Designing a nanobody against a PadR family regulator

The target is a PadR family transcriptional regulator from Gemmatimonadota.

Target sequence: MTALAPRDLLILAVLADGPSHGYGIIKAVEDRSEHDVLLDPANLYRCLRRMSADGWIDEVEARTGDDRRRTYRITAKGRAILRHEARRLESLLRGLRPSLAGQKR

Starting nanobody, numbered sequentially along the chain: QVQLVESGGGLVQAGGSLKVSCAASGRLDDDYILAWFRQAPGKEREFVSGIFASGFALYADSVKGRFTISRDNTKNTVSLQMDSLKPEDTAVYYCAATGFDFFDMDDADDMDYWGQGTQVTVSS

The predicted pose of the binder on its target:
Amino acid sequence: MTALAPRDLLILAVLADGPSHGYGIIKAVEDRSEHDVLLDPANLYRCLRRMSADGWIDEVEARTGDDRRRTYRITAKGRAILRHEARRLESLLRGLRPSLAGQKR
Amino acid sequence: QVQLVESGGGLVQAGGSLKVSCAASGRLDDDYILAWFRQAPGKEREFVSGIFASGFALYADSVKGRFTISRDNTKNTVSLQMDSLKPEDTAVYYCAATGFDFFDMDDADDMDYWGQGTQVTVSS
């Protein structure tokens, strides 16, 4: 499995916290990245289509008359992808710590 | 209230080109997607092309490389340049608009506003 782009990782992490619609995802990704990752509607649309096609997310129920917004949730497959990436990043950080701290000698 | 008005349809020979345009009367939010759909006789309305306010464009596979969508946010217009036209492109072309949170290129029923349509006929 290929490493996740930062944008994809953050979208999955936001949806792991609960279902969200497009503008909710944009705001949450910006907040969680401390404004380092910005997501516009077009970029998010492309990501959501790809993730849905791959089975990582799906839509929550058909929209009702009062709220026509499209709402997404993470699937079991999406959670497994997110979990795998988290383990990969933890391993990378362990490998970097000697270099960042300056090796003792 | 928003009205969408299409123009530029007509009759053209296969291999030819045609440009259709759509003007919005009224106010659209900056985040509205403008799109073109088409409907041939006896078929369901299908997505052709759409464009975000940013200028990012989407195309149905059947028109990629032949059609070009463009948007003028100052004039509140969207245009579709159709090149290398084929008889199967014959349809009524509809301009449509909806907000980002409601848009799905695979579902025509999600659009907030529709134009009345303009006929494009491609003869063999």

All structures and binding effects here are computed predictions that only experiments could confirm.

1. With the starting nanobody as the template, what do L58W, F100L, D104P and D107N do together? Predicted affinity falls sharply. In the template, L58 in CDR2 rests on target Y45. In CDR3, F100 nestles among target G22, Y23, P41, L44 and Y45, D104 forms salt bridges with target R49 and R70, and D107 grazes target R63. The candidate cannot be placed reliably, so lost aromatic packing and a proline-constrained loop are only possible causes.

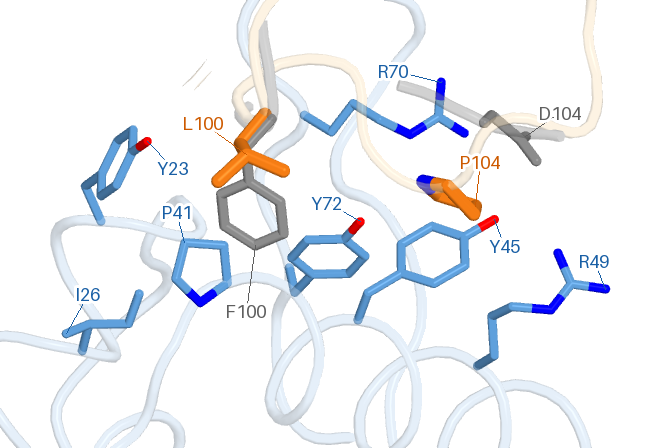
F100L and D104P are overlaid on the template's pose near target Y23, Y45, R49 and R70, with old side chains gray, new ones orange and target residues blue. Each close-up shows one of several predicted models, with close polar atoms joined by dashes; the text counts only contacts that most of the models share.

2. How does a candidate with F52M, L58M, F100N and F103K fare? It is predicted to bind far more weakly. All four original side chains touch target Y45, and F52 in CDR2 also covers target P41 and A42. No dependable complex emerges, but removing three aromatic rings plausibly strips away much of the nonpolar interface.

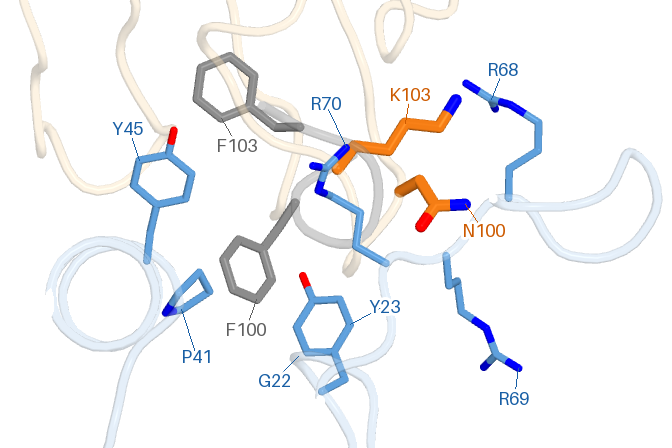
F100N and F103K are overlaid on the template's pose near target Y23, P41 and Y45.

3. What happens with F103W alone? This change is expected to hurt badly. Binder F103 in CDR3 lies against target Y45, whereas the tryptophan version has no convincing placement. Aromatic character is evidently not enough, and the larger ring system may not fit.

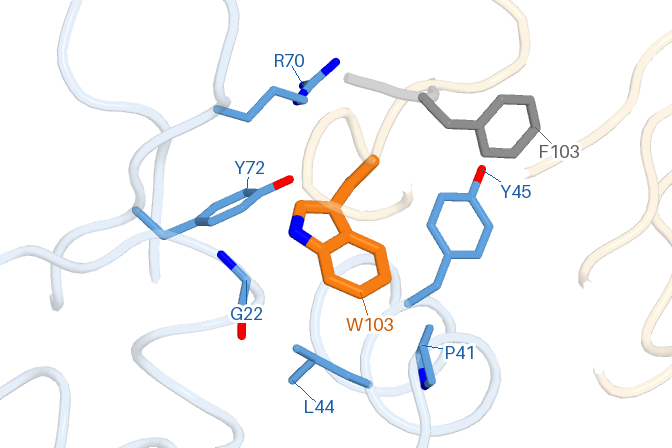
F103W is shown with target P41, L44, Y45 and Y72.

4. Do D31S, F52K, F103Y and D110I help or hurt? Predicted affinity is much lower. The template's D31 in CDR1 hydrogen-bonds to target Y23, both phenylalanines meet target Y45, and D110 in CDR3 pairs with target R63 and R70. Polar and nonpolar contacts are disturbed at once, and with the new geometry uncertain, no single change can be blamed.

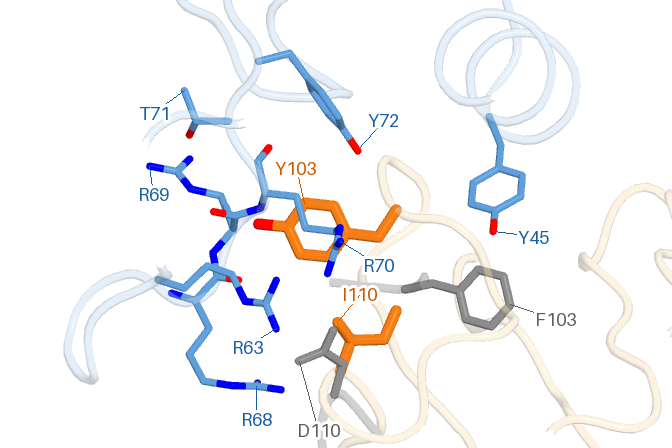
F103Y and D110I are overlaid on the template's pose near target Y45, R63 and R70.

5. What follows from L58V, D101E and F103Y? The candidate is far inferior by the score. Binder L58 and F103 contact target Y45, while D101 in CDR3 hydrogen-bonds to target H21 and the backbone of G22, Y23 and R70. The new contacts are unknown, but glutamate's extra carbon could misalign that network, and tyrosine's hydroxyl might lack room.

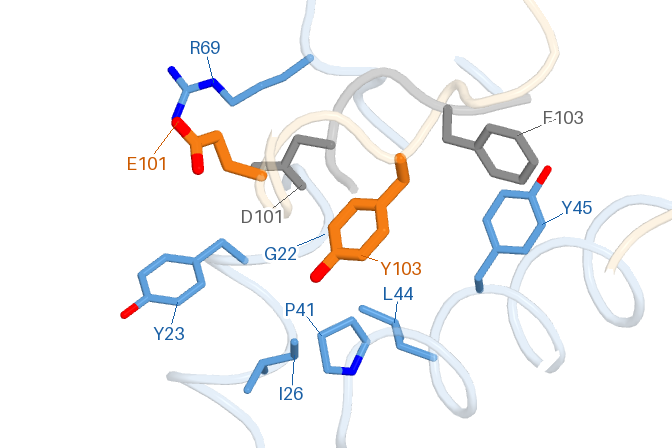
D101E and F103Y appear with target G22, Y23, Y45 and R69.

6. Where does predicted affinity go with F52I, L58R, D110V and D112E? It falls steeply. The changes remove the binder's ring against target P41, A42 and Y45, make its leucine beside Y45 a charged residue, and give up salt bridges to target R63 and R70. Binder D112 has no lasting contact to lose. Damaged CDR2 packing is a reasonable guess, though there is no trustworthy structure to check.

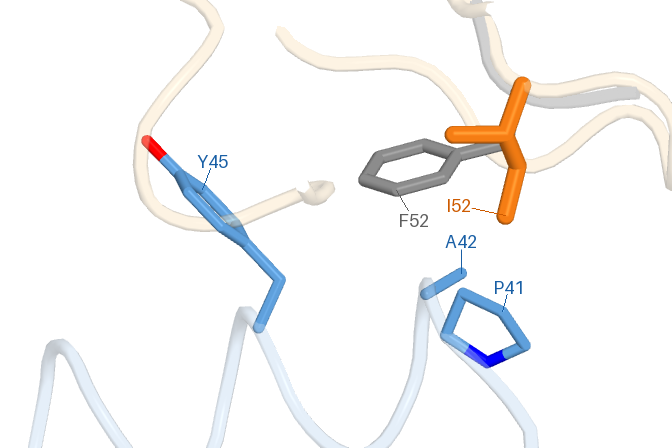
F52I is overlaid on the template's pose beside target P41, A42 and Y45.

7. What does D110S do by itself? The candidate is predicted to bind more tightly and becomes the template. Serine drops the salt bridges to target R63 and R70 and makes no persistent contact. Elsewhere, binder F103 gains a backbone hydrogen bond to target R70, while binder D104 loses its bridge to target R49. These contacts do not readily explain the gain; perhaps the very acidic CDR3 settles better with less charge.

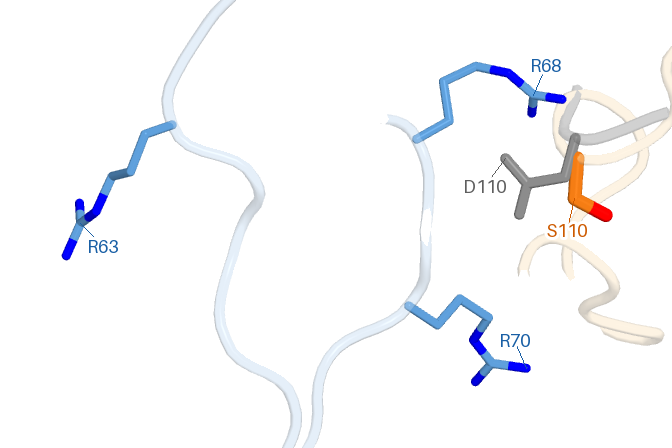
D110S is shown with target R63, R68 and R70.

8. How do D29S, T98G and F102R affect the new template? They are expected to hurt greatly, and the binding geometry becomes uncertain. Binder D29 and T98 have no stable target contact, while F102 in CDR3 leans on target R68 and R69. Arginine might be repelled there, or glycine might loosen the base of CDR3; this candidate cannot separate the two.

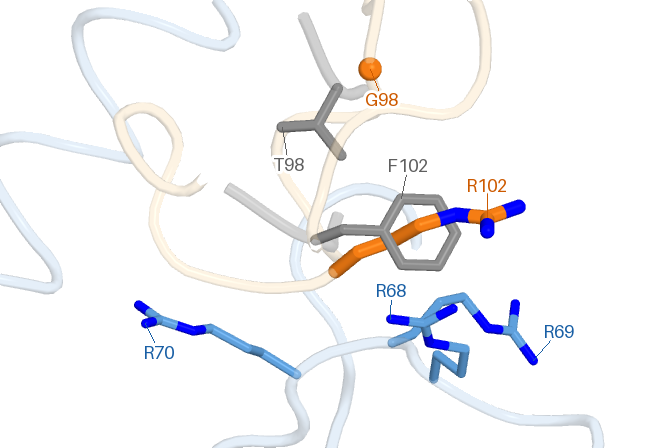
F102R and T98G appear with target R68, R69 and R70.

9. What is the effect of combining D31N, D101E, F102E and D104S? Predicted affinity is far lower. In the template, D31 touches target Y23, D101 bonds to the target's H21–Y23 stretch, F102 lies along target R68 and R69, and D104 pairs with target R70. The replacements cannot be located with confidence. D101E again accompanies a loss, which raises suspicion without isolating it.

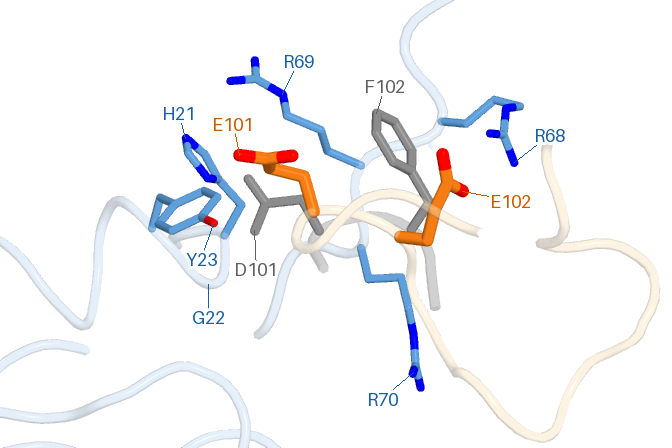
D101E and F102E are overlaid on the template's pose near target H21, Y23, R68 and R69.

10. What about F56Y, A57P, F102R and M105E? Predicted affinity rises, and all four enter the template. In CDR2, Y56 keeps its packing on target A42 and R46 and adds a hydrogen bond to R46, while P57 makes no regular contact. In CDR3, E105 retains methionine's backbone bond to target Y45 and contact with R49, adding a hydrogen bond to the former and a salt bridge to the latter. These additions may outweigh binder R102's nearness to the positive target R68 and binder D101's lost bonds to target H21, G22 and Y23. F102R, also present in candidate 8, is thus tolerable in this company.

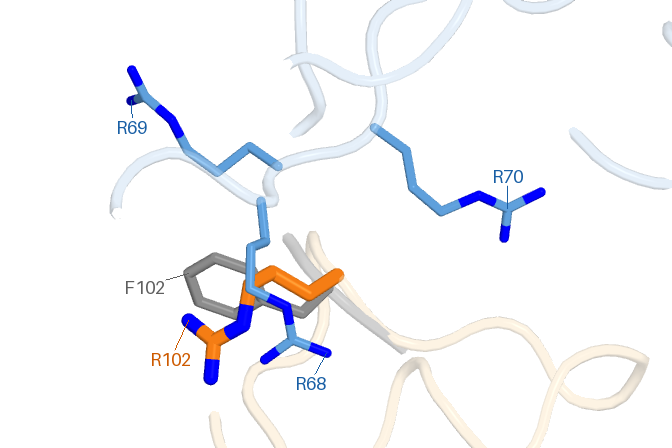
F102R is shown with target R68, R69 and R70.

11. How does the score respond to F52N, D104P and D109W? By that measure the candidate is greatly inferior, and it finds no well-defined position. The template's F52 covers target P41, A42 and Y45, its D104 pairs with target R70, and its D109 makes a backbone hydrogen bond to target R68. A small amide probably replaces the ring poorly, and proline or tryptophan could distort CDR3.

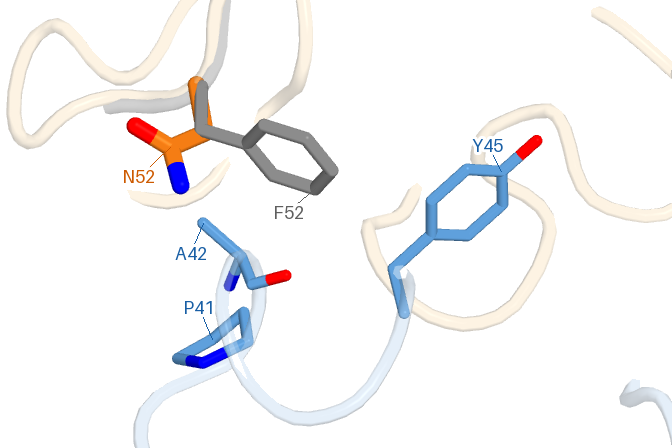
F52N is overlaid on the template's pose beside target P41, A42 and Y45.

12. What comes of Y56F, F100Y, R102I and F103L? The candidate is predicted to bind much more weakly. Binder Y56 loses the hydroxyl that can bond to target R46, and binder R102, beside target R68 and R69, becomes nonpolar. The modelled complex is unreliable, but a hydroxyl may crowd binder F100's niche among target G22, Y23, I26, P41 and L44, and leucine may cover target Y45 less well than binder F103 does.

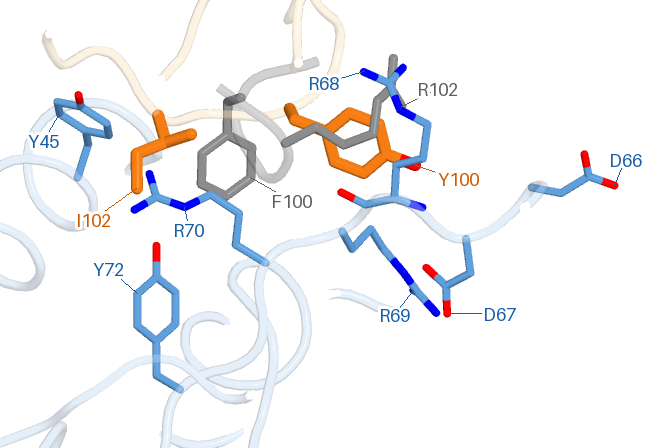
F100Y and R102I are overlaid on the template's pose with target Y45, R68, R69 and R70.

13. Is predicted affinity higher or lower with S54L, Y56R and D106W? It is much lower. In the template, S54 just brushes target A42, Y56 engages target A42 and R46, and D106 pairs with target R49. No clear binding mode remains. Adding a positive charge and removing a negative one probably suits these target arginines poorly, though the added bulk could also matter.

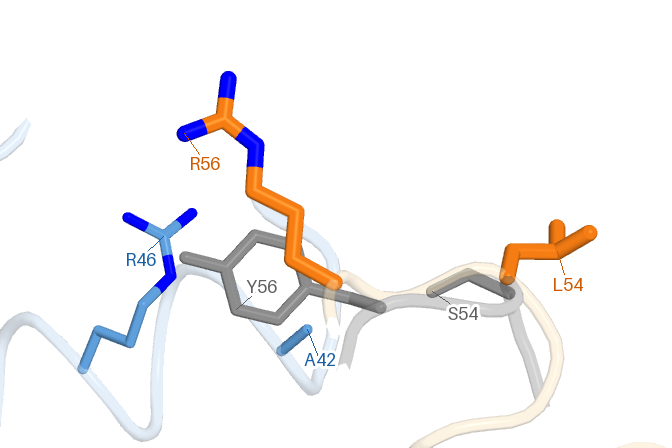
Y56R and S54L are overlaid on the template's pose near target A42 and R46.

14. What do D31N, D101E and D104P do as a set? They are expected to hurt severely. Each replaces a binder aspartate in contact with the target: D31 with Y23, D101 with Y23, R69 and R70, and D104 with R70. The resulting contacts are unresolved. Both D101E and D104P recur in losing candidates, suggesting that side-chain reach or loop shape matters here.

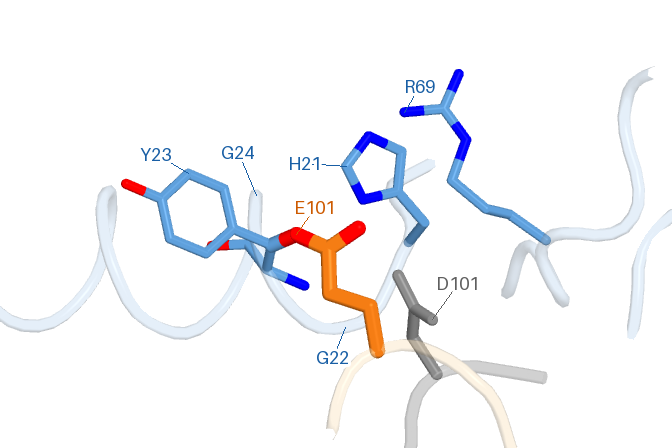
D101E appears with target H21, G22, Y23 and R69.

15. How does a candidate with Y56F, R102Q and D104W compare? It is superior by the score and becomes the template. Binder D104 pairs with target R70 but sits near the like-charged target E59; W104 instead spreads across target Y45, L48, R49, S52, R70 and Y72. Binder Q102 still touches target R68, now without repulsion, and makes a backbone hydrogen bond to R70. Binder F56 keeps its packing but loses the bond to target R46. Meanwhile, binder D101 regains its bonds to the target's G22 and Y23 backbone, and binder D107 forms a salt bridge with target R70. Tryptophan's broad packing likely contributes, but no change is tested separately.

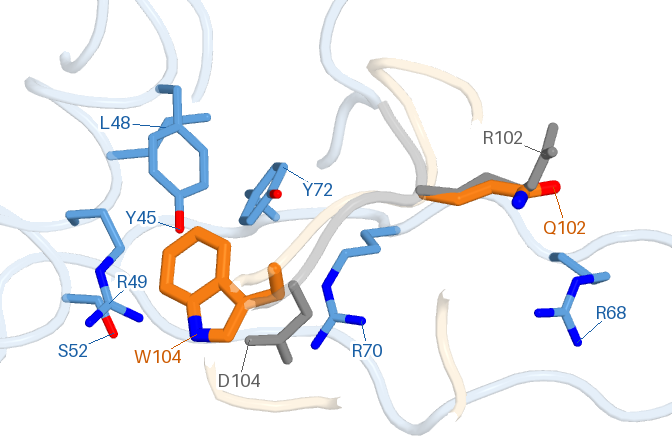
D104W and R102Q are shown with target Y45, L48, R49, S52, R68, R70 and Y72.

16. What does D31I do alone? Predicted affinity falls a long way, so the template stands. Binder D31 both touches and hydrogen-bonds to target Y23. Isoleucine gives no credible complex, possibly because its branched, nonpolar side chain cannot accept that bond.

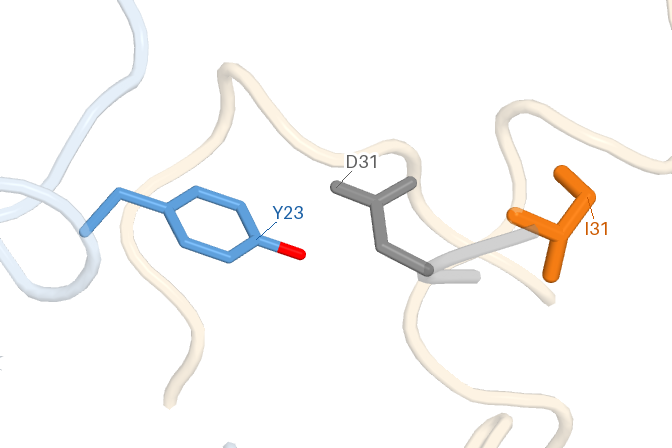
D31I is overlaid on the template's pose beside target Y23.

The best design is candidate 15, which differs from the start by A57P, F102Q, D104W, M105E and D110S. It is predicted to bind far more tightly than the starting nanobody, and its interface is modelled with moderate confidence.

Final sequence: QVQLVESGGGLVQAGGSLKVSCAASGRLDDDYILAWFRQAPGKEREFVSGIFASGFPLYADSVKGRFTISRDNTKNTVSLQMDSLKPEDTAVYYCAATGFDQFWEDDADSMDYWGQGTQVTVSS

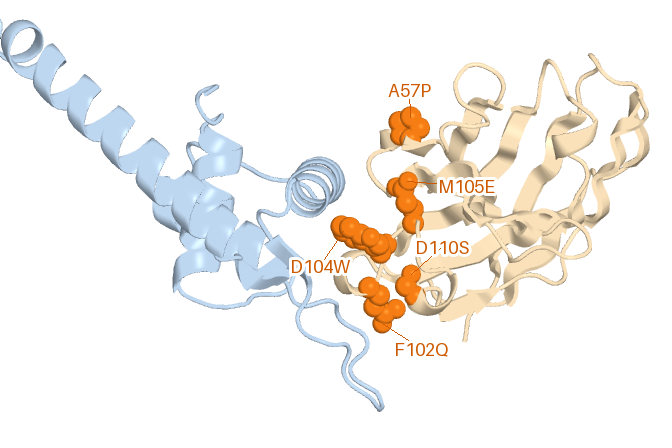
The final complex shows the target in pale blue and the binder in pale orange, with side chains that differ from the start as orange spheres.

Against this target, the predictions favor an aromatic core around target Y23, P41 and Y45. The binder supplies it with phenylalanines at 52, 100 and 103, supported by L58 and extended by W104 toward target L48, S52 and Y72. Either phenylalanine or tyrosine at binder position 56 serves against target A42 and R46.

Around that core, they favor short, hydrogen-bonding aspartates at binder positions 31 and 101, near target Y23. Acids at 105, 106 and 107 meet target R49 and R70, while neutral polar residues at 102 and 110 sit beside target R68. Not every salt bridge is worth keeping, since predicted affinity rises when D110 becomes serine.

The clearest changes to avoid are F103W and D31I, each predicted to be very costly alone. The predictions also disfavor D101E, D104P, other replacements of F103, and replacing F52, L58 or F100, although that evidence comes only from combined changes.